# Substitutions in a minibinder against a Gemmatimonas DUF1566 protein

Target, a DUF1566 domain-containing protein from Gemmatimonas (possibly a single domain of it): MSAIERVSQLRNTGVTTCTVVDLPSPGRGTSVVDQVVQGHGFRGIASEWIEVSAADAHAIVTTLLHRDLAYGTKLMSLAAASDLATPMFDAVPEPHTYFTNGDWTMNPSGNGEATLHGWNPISDATFDSGVVCLGDGRAAVFWIQDED

Starting design, a 68-residue minibinder: FDYDRNIASIELDPEARTITVRDRDGNEVTLRIKRMAPIDGAIRLITEDILVFEYRDGEVTLLGYKRR

Structure prediction before any mutation:
Amino acid sequence: MSAIERVSQLRNTGVTTCTVVDLPSPGRGTSVVDQVVQGHGFRGIASEWIEVSAADAHAIVTTLLHRDLAYGTKLMSLAAASDLATPMFDAVPEPHTYFTNGDWTMNPSGNGEATLHGWNPISDATFDSGVVCLGDGRAAVFWIQDED
Amino acid sequence: FDYDRNIASIELDPEARTITVRDRDGNEVTLRIKRMAPIDGAIRLITEDILVFEYRDGEVTLLGYKRR
Repeated sequence: MSAIERVSQLRNTGVTTCTVVDLPSPGRGTSVVDQVVQGHGFRGIASEWIEVSAADAHAIVTTLLHRDLAYGTKLMSLAAASDLATPMFDAVPEPHTYFTNGDWTMNPSGNGEATLHGWNPISDATFDSGVVCLGDGRAAVFWIQDED
Repeated sequence: FDYDRNIASIELDPEARTITVRDRDGNEVTLRIKRMAPIDGAIRLITEDILVFEYRDGEVTLLGYKRR
């Protein structure tokens, strides 16, 4: 069972998007990120995309698998979430760049979690955040839509 | 109100079910609490405008908020 299929089974509250797609054009900027998410029925946010490091992308995905966005309700252990996050972008050829819709801060405890501050929604969900990974010829979208 | 600016105070009024946020310039907003939920020894407070606060150990902090 692929990492993508496992994520969809294990994070079954709200709506989880976890896909790999071919890039629609050869660029690597925020206009390409918009095109990728618009291909999923989301809206673009243009210059509001925030580029993050690989380590921050891993922490964001881990956090979103570990707890729901609305109440912080535990969905799986932190270790299980981290194990799912680690291979998540392996199907995207390097080099990777990562984008998110919000201000994520690494938790000072250093436990591999992050905290979402302000976010710019790309859907009509009450809460939504995730990571878009761009690579050579492909992108991955990991996106969470939660309700309160 | 600009929640990205330095917040000077956050006050919970449990009887009114409101949270009042003040910045250092004297701007103030009062937010109506939509939901409260206990989580991990704290209370998560979500307002009607989708701001997320945590009440823990007698203190209220802003965790995050939906822009637009």

The site centred on a target strand running through H117, G118 and W119, with the aromatic residues Y71 and F127 and the acidic residues D103 and D148 also taking part. In the starting model, the binder's seventh strand paired with that target strand through backbone hydrogen bonds. Binder I46, I50 and V52 rested against target F127, while binder K34, D40 and R67 formed salt bridges with target D148, R67 and D103, respectively.

All structures and outcomes here were computed rather than measured, so any effect on binding, however believable, remains a prediction. In each round, a script made substitutions in the current lead, the best design so far, and the variant was compared with that lead. Substitutions always refer to binder positions.

## Round 1: I39V, I50N and Y65R

The variant carrying I39V, I50N and Y65R underperformed the starting design in silico by a wide margin, and could not be placed reliably on the target. Binder I39 had touched target G72, I50 had nestled against target W119, T126 and F127, and Y65 had sat in the paired strand. A polar asparagine beside aromatic rings and a charge in place of the tyrosine ring were both plausible liabilities, though neither was tested alone.

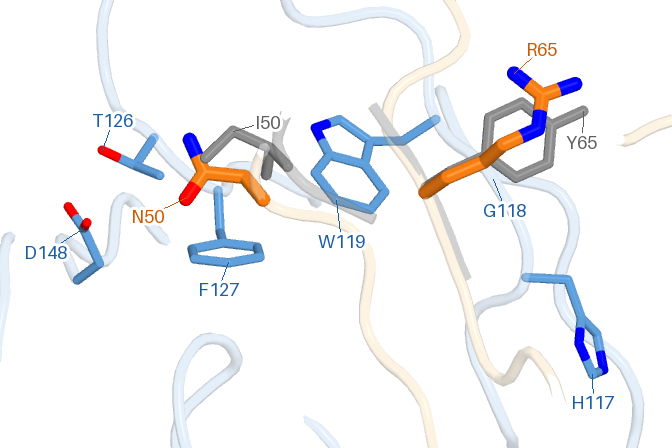
Y65R and I50N near target H117, G118, W119, T126 and F127, with old side chains in gray, new ones in orange and target residues in blue. Here and below, any dashes link polar atoms that lie close in one sampled model; the text follows the consensus of the predictions, so the two can differ.

## Round 2: Y65I and R67T

Y65I with R67T also underperformed heavily in silico, leaving no trustworthy model of the complex. Binder R67, in the loop just past the seventh strand, had formed a salt bridge with target D103, hydrogen-bonded to the G118 and W119 backbone, and lain along G118 to N120. Threonine has neither the charge nor the reach to reproduce all of that. The loss of the ring at binder position 65 may have added to the cost.

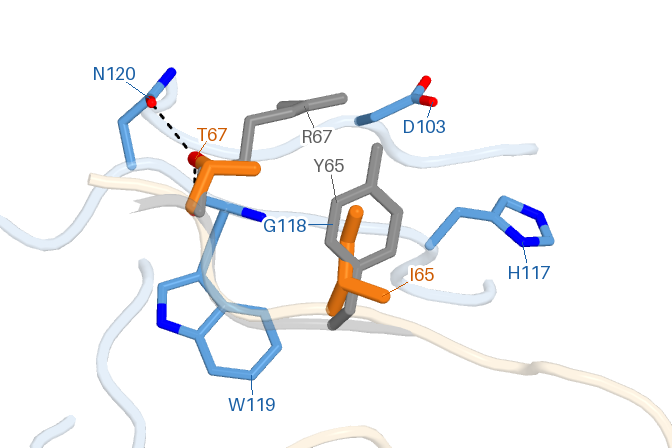
R67T and Y65I with target D103, H117, G118, W119 and N120.

## Round 3: I46T and Y65R

Pairing I46T with Y65R gave a design that underperformed badly in silico, again with an uncertain binding mode. Binder I46, on the fifth strand, had contacted target Y71 and F127, and the smaller, more polar threonine would offer those rings less surface. Every variant so far had also removed the aromatic side chain at binder position 65, which suggested that it mattered even though its hydrogen bonds came from the backbone.

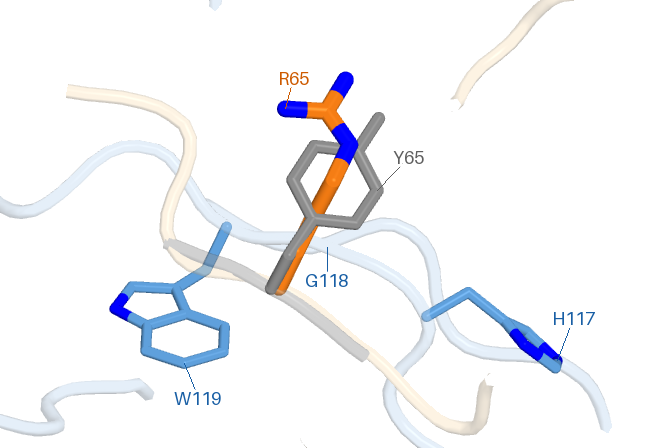
Y65R beside target H117, G118 and W119.

## Round 4: R35M, I46N and K66I

In silico, the combination of R35M, I46N and K66I underperformed severely and yielded no dependable pose. Binder R35 had only grazed target Y71 and D148. Binder K66 had done more, lying against target W119 and P121 and donating hydrogen bonds to the backbone of A125 and T126. An isoleucine side chain cannot donate such bonds, and asparagine at position 46 probably covered the target's aromatic rings poorly. The starting design remained the current lead.

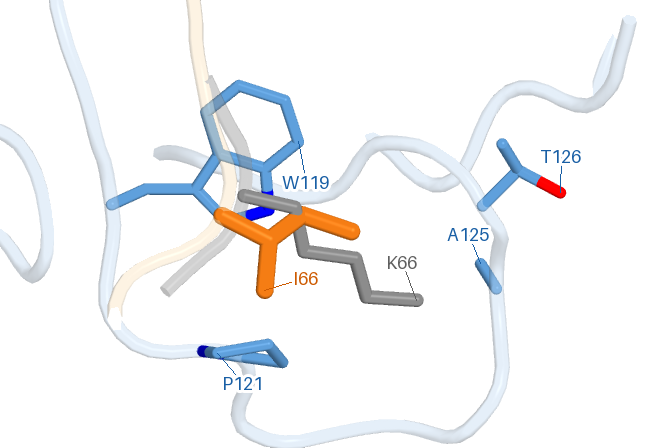
K66I with target W119, P121, A125 and T126.

## Round 5: L62M, L63F and R67K

L62M, L63F and R67K together underperformed the current lead in silico by a large amount. Binder K67 retained the salt bridge to target D103 and the backbone pairing with W119, but lost the hydrogen bond to the G118 backbone. Arginine's branched tip may be better able to serve both partners at once. On the seventh strand, F63 leaned on target T115 and gave up the backbone hydrogen bond to H117, while M62 lost an already faint contact with H117. Fraying of the strand pairing was therefore another possible cause.

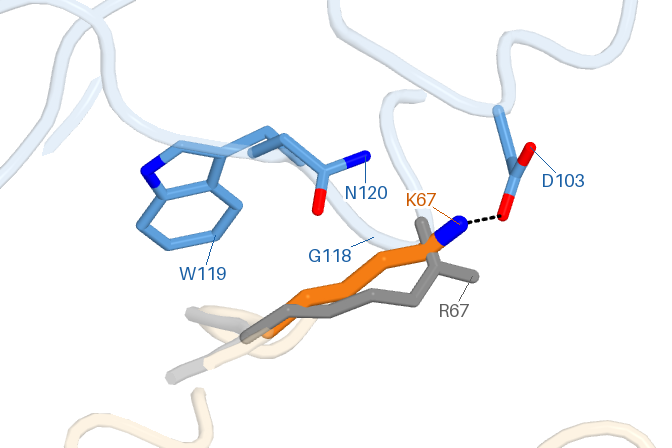
R67K with target D103, G118, W119 and N120.

## Round 6: R44I and K66R

The R44I and K66R variant outperformed the starting design in silico and became the current lead. Binder R66 kept the lysine's contacts and added a hydrogen bond to the backbone of target S123, although it came close to the like-charged target R43. On the fifth strand, I44 gave up a hydrogen bond to the target A70 backbone but stayed against Y71, a suitable partner for a hydrophobic side chain.

Nearby, binder R35 and I46 gained contact with target D148, and binder I39 shifted from target G72 to Y71. Either substitution could have supplied the gain.

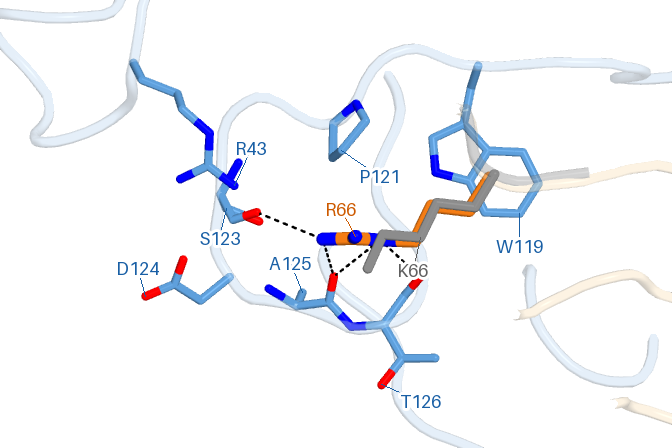
K66R among target R43, W119, P121, S123, A125 and T126.

## Round 7: D4E and I46Y

With D4E and I46Y, the design underperformed the new lead sharply in silico, and its position on the target became uncertain. Binder I46 had sat among target Y71, F127 and D148, a space that may have been too tight for tyrosine. Binder D4, in a loop, had already been near the like-charged target D103, and glutamate preserved that charge on a longer side chain.

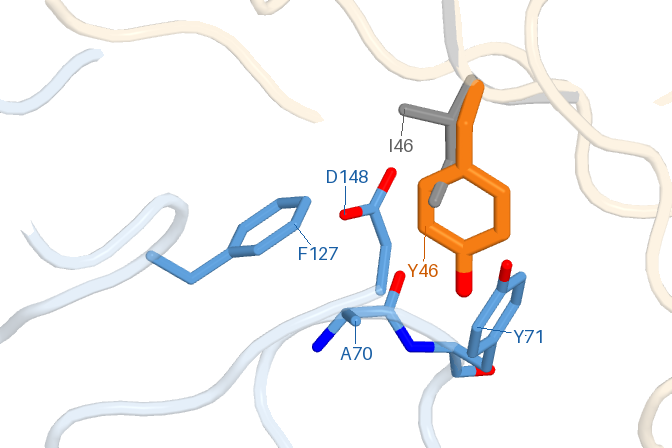
I46Y, laid onto the earlier design's pose, with target A70, Y71, F127 and D148.

## Round 8: K34Q and R66L

K34Q plus R66L underperformed greatly in silico, with no credible complex predicted. Glutamine removed the charge that binder K34, on the fourth strand, had paired with target D148. Leucine at position 66 might still have touched target W119, but its side chain could not hydrogen-bond to the backbone of S123, A125 and T126. As in round 4, a purely hydrophobic residue there accompanied a large predicted loss.

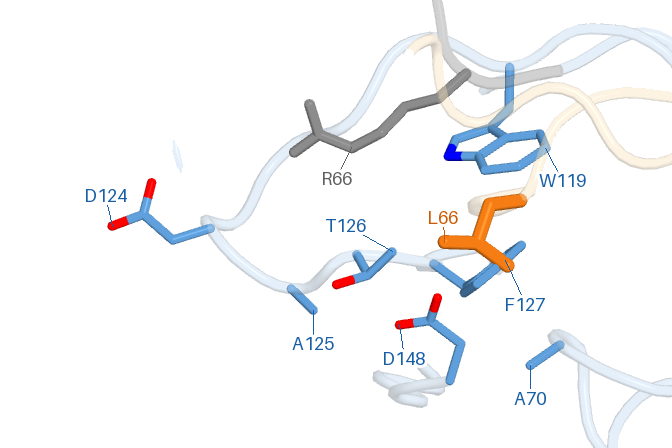
R66L, laid onto the earlier design's pose, near target W119, D124, A125, T126 and F127.

## Round 9: K34R, G64A and Y65F

The design with K34R, G64A and Y65F outperformed the current lead in silico and replaced it. Binder R34 preserved the salt bridge to target D148. F65 kept the backbone pairing with target H117 and W119 and the contacts with H117 and G118, so the tyrosine hydroxyl appeared dispensable.

Binder G64 had only skimmed the target strand, whereas A64 made firm contact with H117. Binder L63 also regained its backbone hydrogen bond to that residue, while L62 lost contact with it. Alanine adds a methyl group and restrains the backbone, which may have steadied the pairing, but its contribution was not isolated.

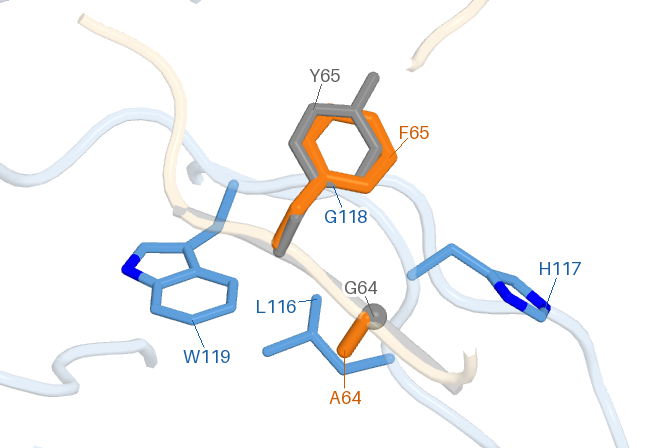
Y65F and G64A along target L116, H117, G118 and W119.

## Round 10: D4N, R34Y and M36I

A large drop followed D4N, R34Y and M36I, which underperformed the current lead in silico. Binder Y34 still touched and hydrogen-bonded to target D148, but the salt bridge was gone, suggesting that a neutral donor was a poor replacement for a positive charge. Binder N4 and I36 had no lasting contact with the target, and I46 lost a contact with target A70. Any benefit from removing the negative charge near target D103 was outweighed.

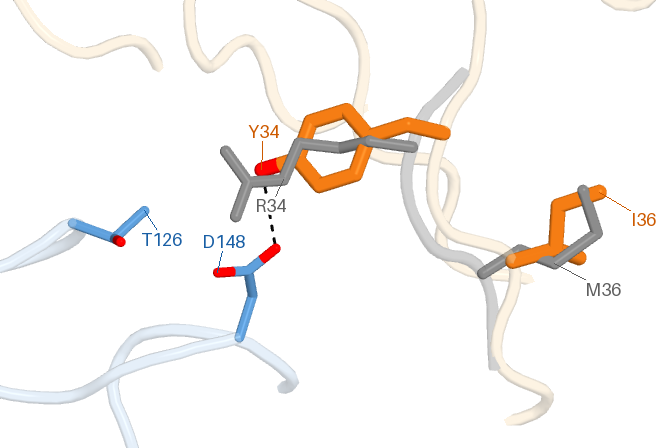
R34Y and M36I with target T126 and D148.

## Round 11: I19V, R35S and A64R

I19V, R35S and A64R produced a variant that underperformed by far in silico and could not be positioned with confidence. Binder I19, on the second strand, had been outside the interface. Serine at position 35 was probably too short to maintain the contact with target D148. At position 64, a bulky arginine replaced a methyl group lying against target H117 and may have crowded the paired strands.

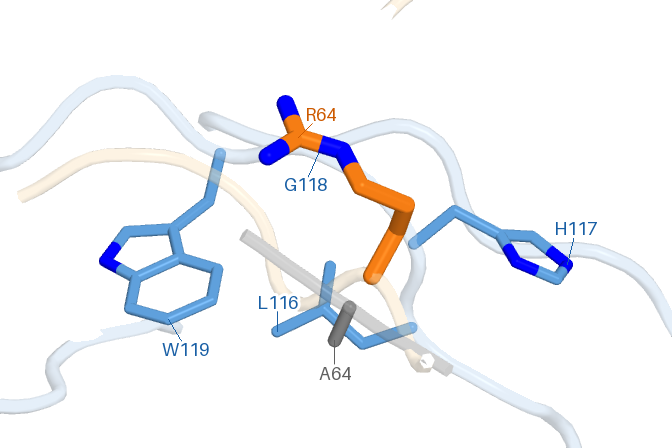
A64R, laid onto the earlier design's pose, beside target L116, H117, G118 and W119.

## Round 12: I39L, L63M and R66K

The I39L, L63M and R66K variant ran about level with the current lead in silico and was not carried forward. Binder L39 touched target G72 instead of Y71, and M63 kept the backbone hydrogen bond to H117. K66 lost the bond to target S123 and was no longer close to R43, while retaining its contacts with W119, P121, A125 and T126. Either long, basic residue thus seemed acceptable here, which cautioned against crediting round 6 to K66R alone.

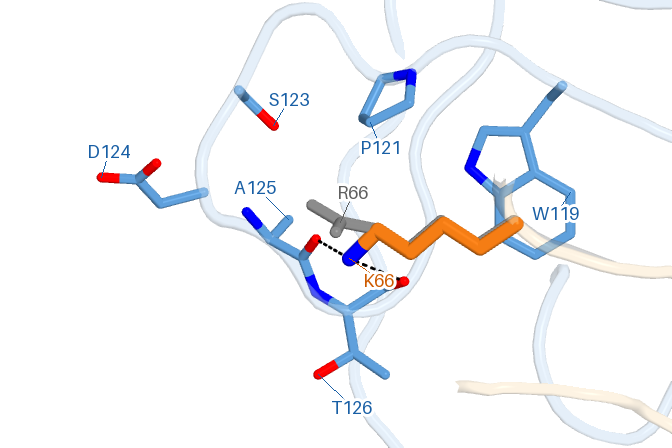
R66K with target W119, P121, S123, A125 and T126.

## Round 13: R34W, L63F and R66F

Introducing R34W, L63F and R66F made the design underperform drastically in silico, with no well-defined pose. The new rings removed both the charge facing target D148 and the side-chain donor facing the backbone of target S123, A125 and T126. Aromatic bulk apparently did not compensate for those polar interactions. L63F had also featured in the large loss of round 5, so it remained a possible contributor.

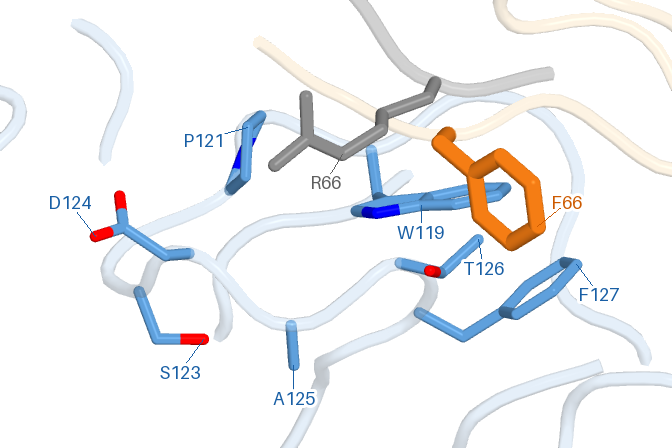
R66F, laid onto the earlier design's pose, among target W119, P121, S123, A125 and T126.

## Round 14: R34E, I46V and L63I

R34E, I46V and L63I left the design underperforming in silico by a wide margin. Binder E34 made no stable target contact, as expected for an acid placed opposite target D148. The shorter V46 still reached target Y71 and F127 but no longer A70 or D148, while I63 preserved the backbone hydrogen bond to H117. The predicted loss most plausibly came from weakening the interface around D148 at both positions 34 and 46.

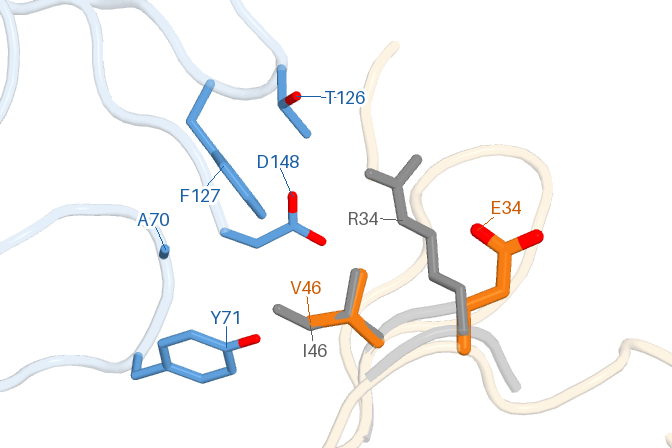
I46V and R34E with target A70, Y71, F127 and D148.

## Round 15: D40S and I46H

D40S with I46H roughly matched the current lead in silico, and the lead was kept. Binder S40, in a loop, lost the salt bridge to target R67. H46 maintained contact with target A70, Y71, F127 and D148, and added hydrogen bonds to D148 and the A70 backbone. Position 46 could therefore accept a polar residue, perhaps because histidine both filled the space and found partners. Either the salt bridge mattered little or the new bonds offset its loss.

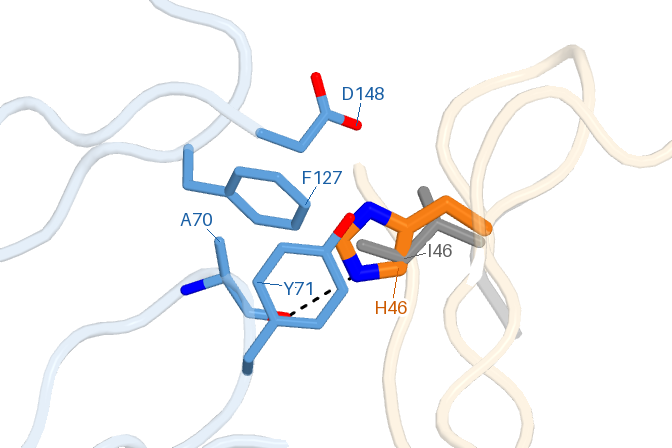
I46H among target A70, Y71, F127 and D148.

## Round 16: A37K and L63V

A37K and L63V made no clear difference in silico, so neither was retained. Binder K37, on the fourth strand, rested against target Y71 as alanine had, presumably through its hydrocarbon portion. V63 lost the backbone hydrogen bond to target H117 and only brushed L116 and H117. That bond appeared expendable, making its loss a less likely explanation for round 5.

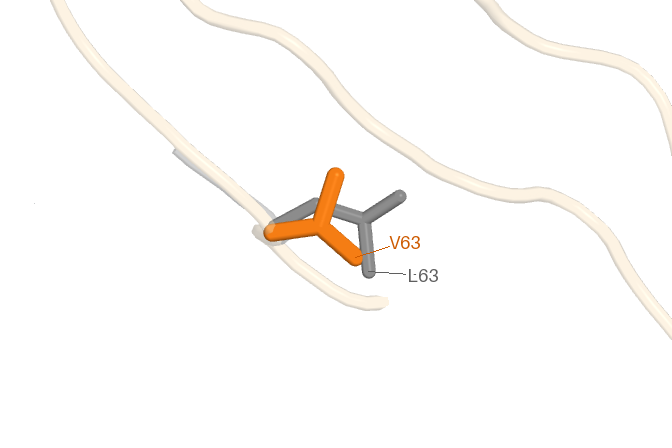
L63V, with no target residue close enough to be drawn.

## Round 17: R34E, V52E and F65W

The variant with R34E, V52E and F65W underperformed the current lead in silico. Binder E34 again lost the salt bridge to target D148. On the sixth strand, E52 exchanged valine's close fit against target F127 for glancing contacts with L69, A70, Y71 and F127, consistent with a charge being ill suited to that largely nonpolar patch. Binder R35 and I46 also lost contact with target D148 and A70, respectively.

W65 preserved the strand pairing, and binder A64 gained contact with target W119. The two new acids were thus likelier causes than the larger ring.

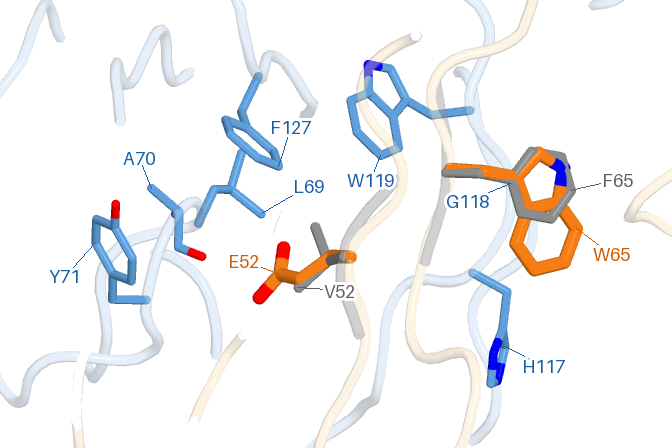
F65W and V52E with target L69, A70, Y71, H117, G118, W119 and F127.

## Round 18: A42G, Y55P and E59K

Together, A42G, Y55P and E59K underperformed very substantially in silico. None of these binder positions had a persistent target contact before or after, so the contacts did not explain the result. All lay in strands, where proline removes a backbone donor and glycine adds flexibility, so the binder's own sheet may have been disturbed.

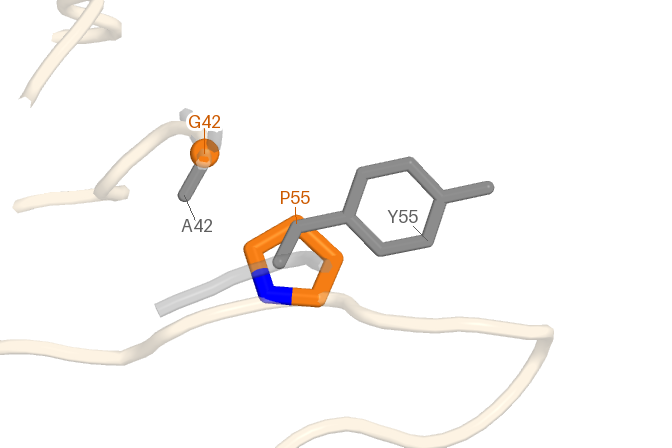
A42G and Y55P, with no target residue near enough to be drawn.

## Round 19: Y3F, R35K and L51V

Y3F, R35K and L51V outperformed the current lead in silico and were carried forward. Binder K35 stayed against target D148 and added a hydrogen bond to its backbone. F3, in a loop, picked up a faint contact with target H117, while V51 remained outside the interface. The new hydrogen bond was the most visible explanation, though valine's preference for strands could also have helped.

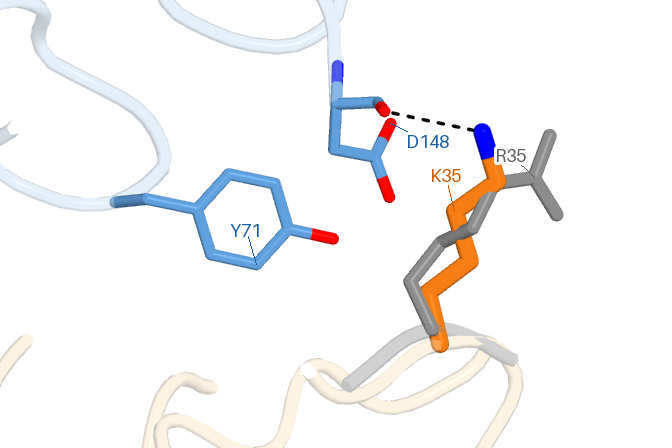
R35K with target Y71 and D148.

## The final design

The round 19 variant was the best overall. It outperformed the starting design in silico by a wide margin and had a confidently predicted interface. It carried R44I and K66R from round 6, K34R, G64A and Y65F from round 9, and Y3F, R35K and L51V from round 19.

Final sequence: FDFDRNIASIELDPEARTITVRDRDGNEVTLRIRKMAPIDGAIILITEDIVVFEYRDGEVTLLAFRRR

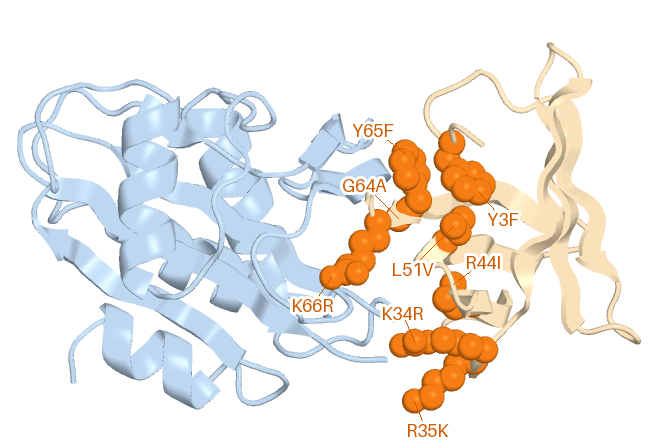
The final complex, with the target in pale blue, the binder in pale orange and side chains that differ from the start as orange spheres.

## What this target wants from a binder

Because substitutions were always tested in groups, the preferences at single positions are inferences. The predictions favored a binder strand paired with target H117 to W119, with a small residue such as alanine at binder position 64 and an aromatic ring at 65. They favored arginine or lysine at 66, to lie against target W119 and donate hydrogen bonds to the backbone around A125, and arginine at 67, to reach both target D103 and the G118 backbone.

Around target D148, the predictions favored a positive charge at binder position 34 and a long, basic residue at 35. Target Y71 and F127 were best covered by medium-sized hydrophobic side chains at binder positions 44, 46, 50 and 52, with histidine a possible alternative at 46. Binder positions 37, 39, 40 and 63 tolerated some change, although both variants with F63 fared poorly.

The predictions argued against neutral or acidic residues at binder position 34, purely hydrophobic ones at 66, arginine at 64 and loss of the ring at 65. They also disfavored smaller residues or tyrosine at 46, polar replacements at 50 and 52, and strand-breaking substitutions even away from the interface.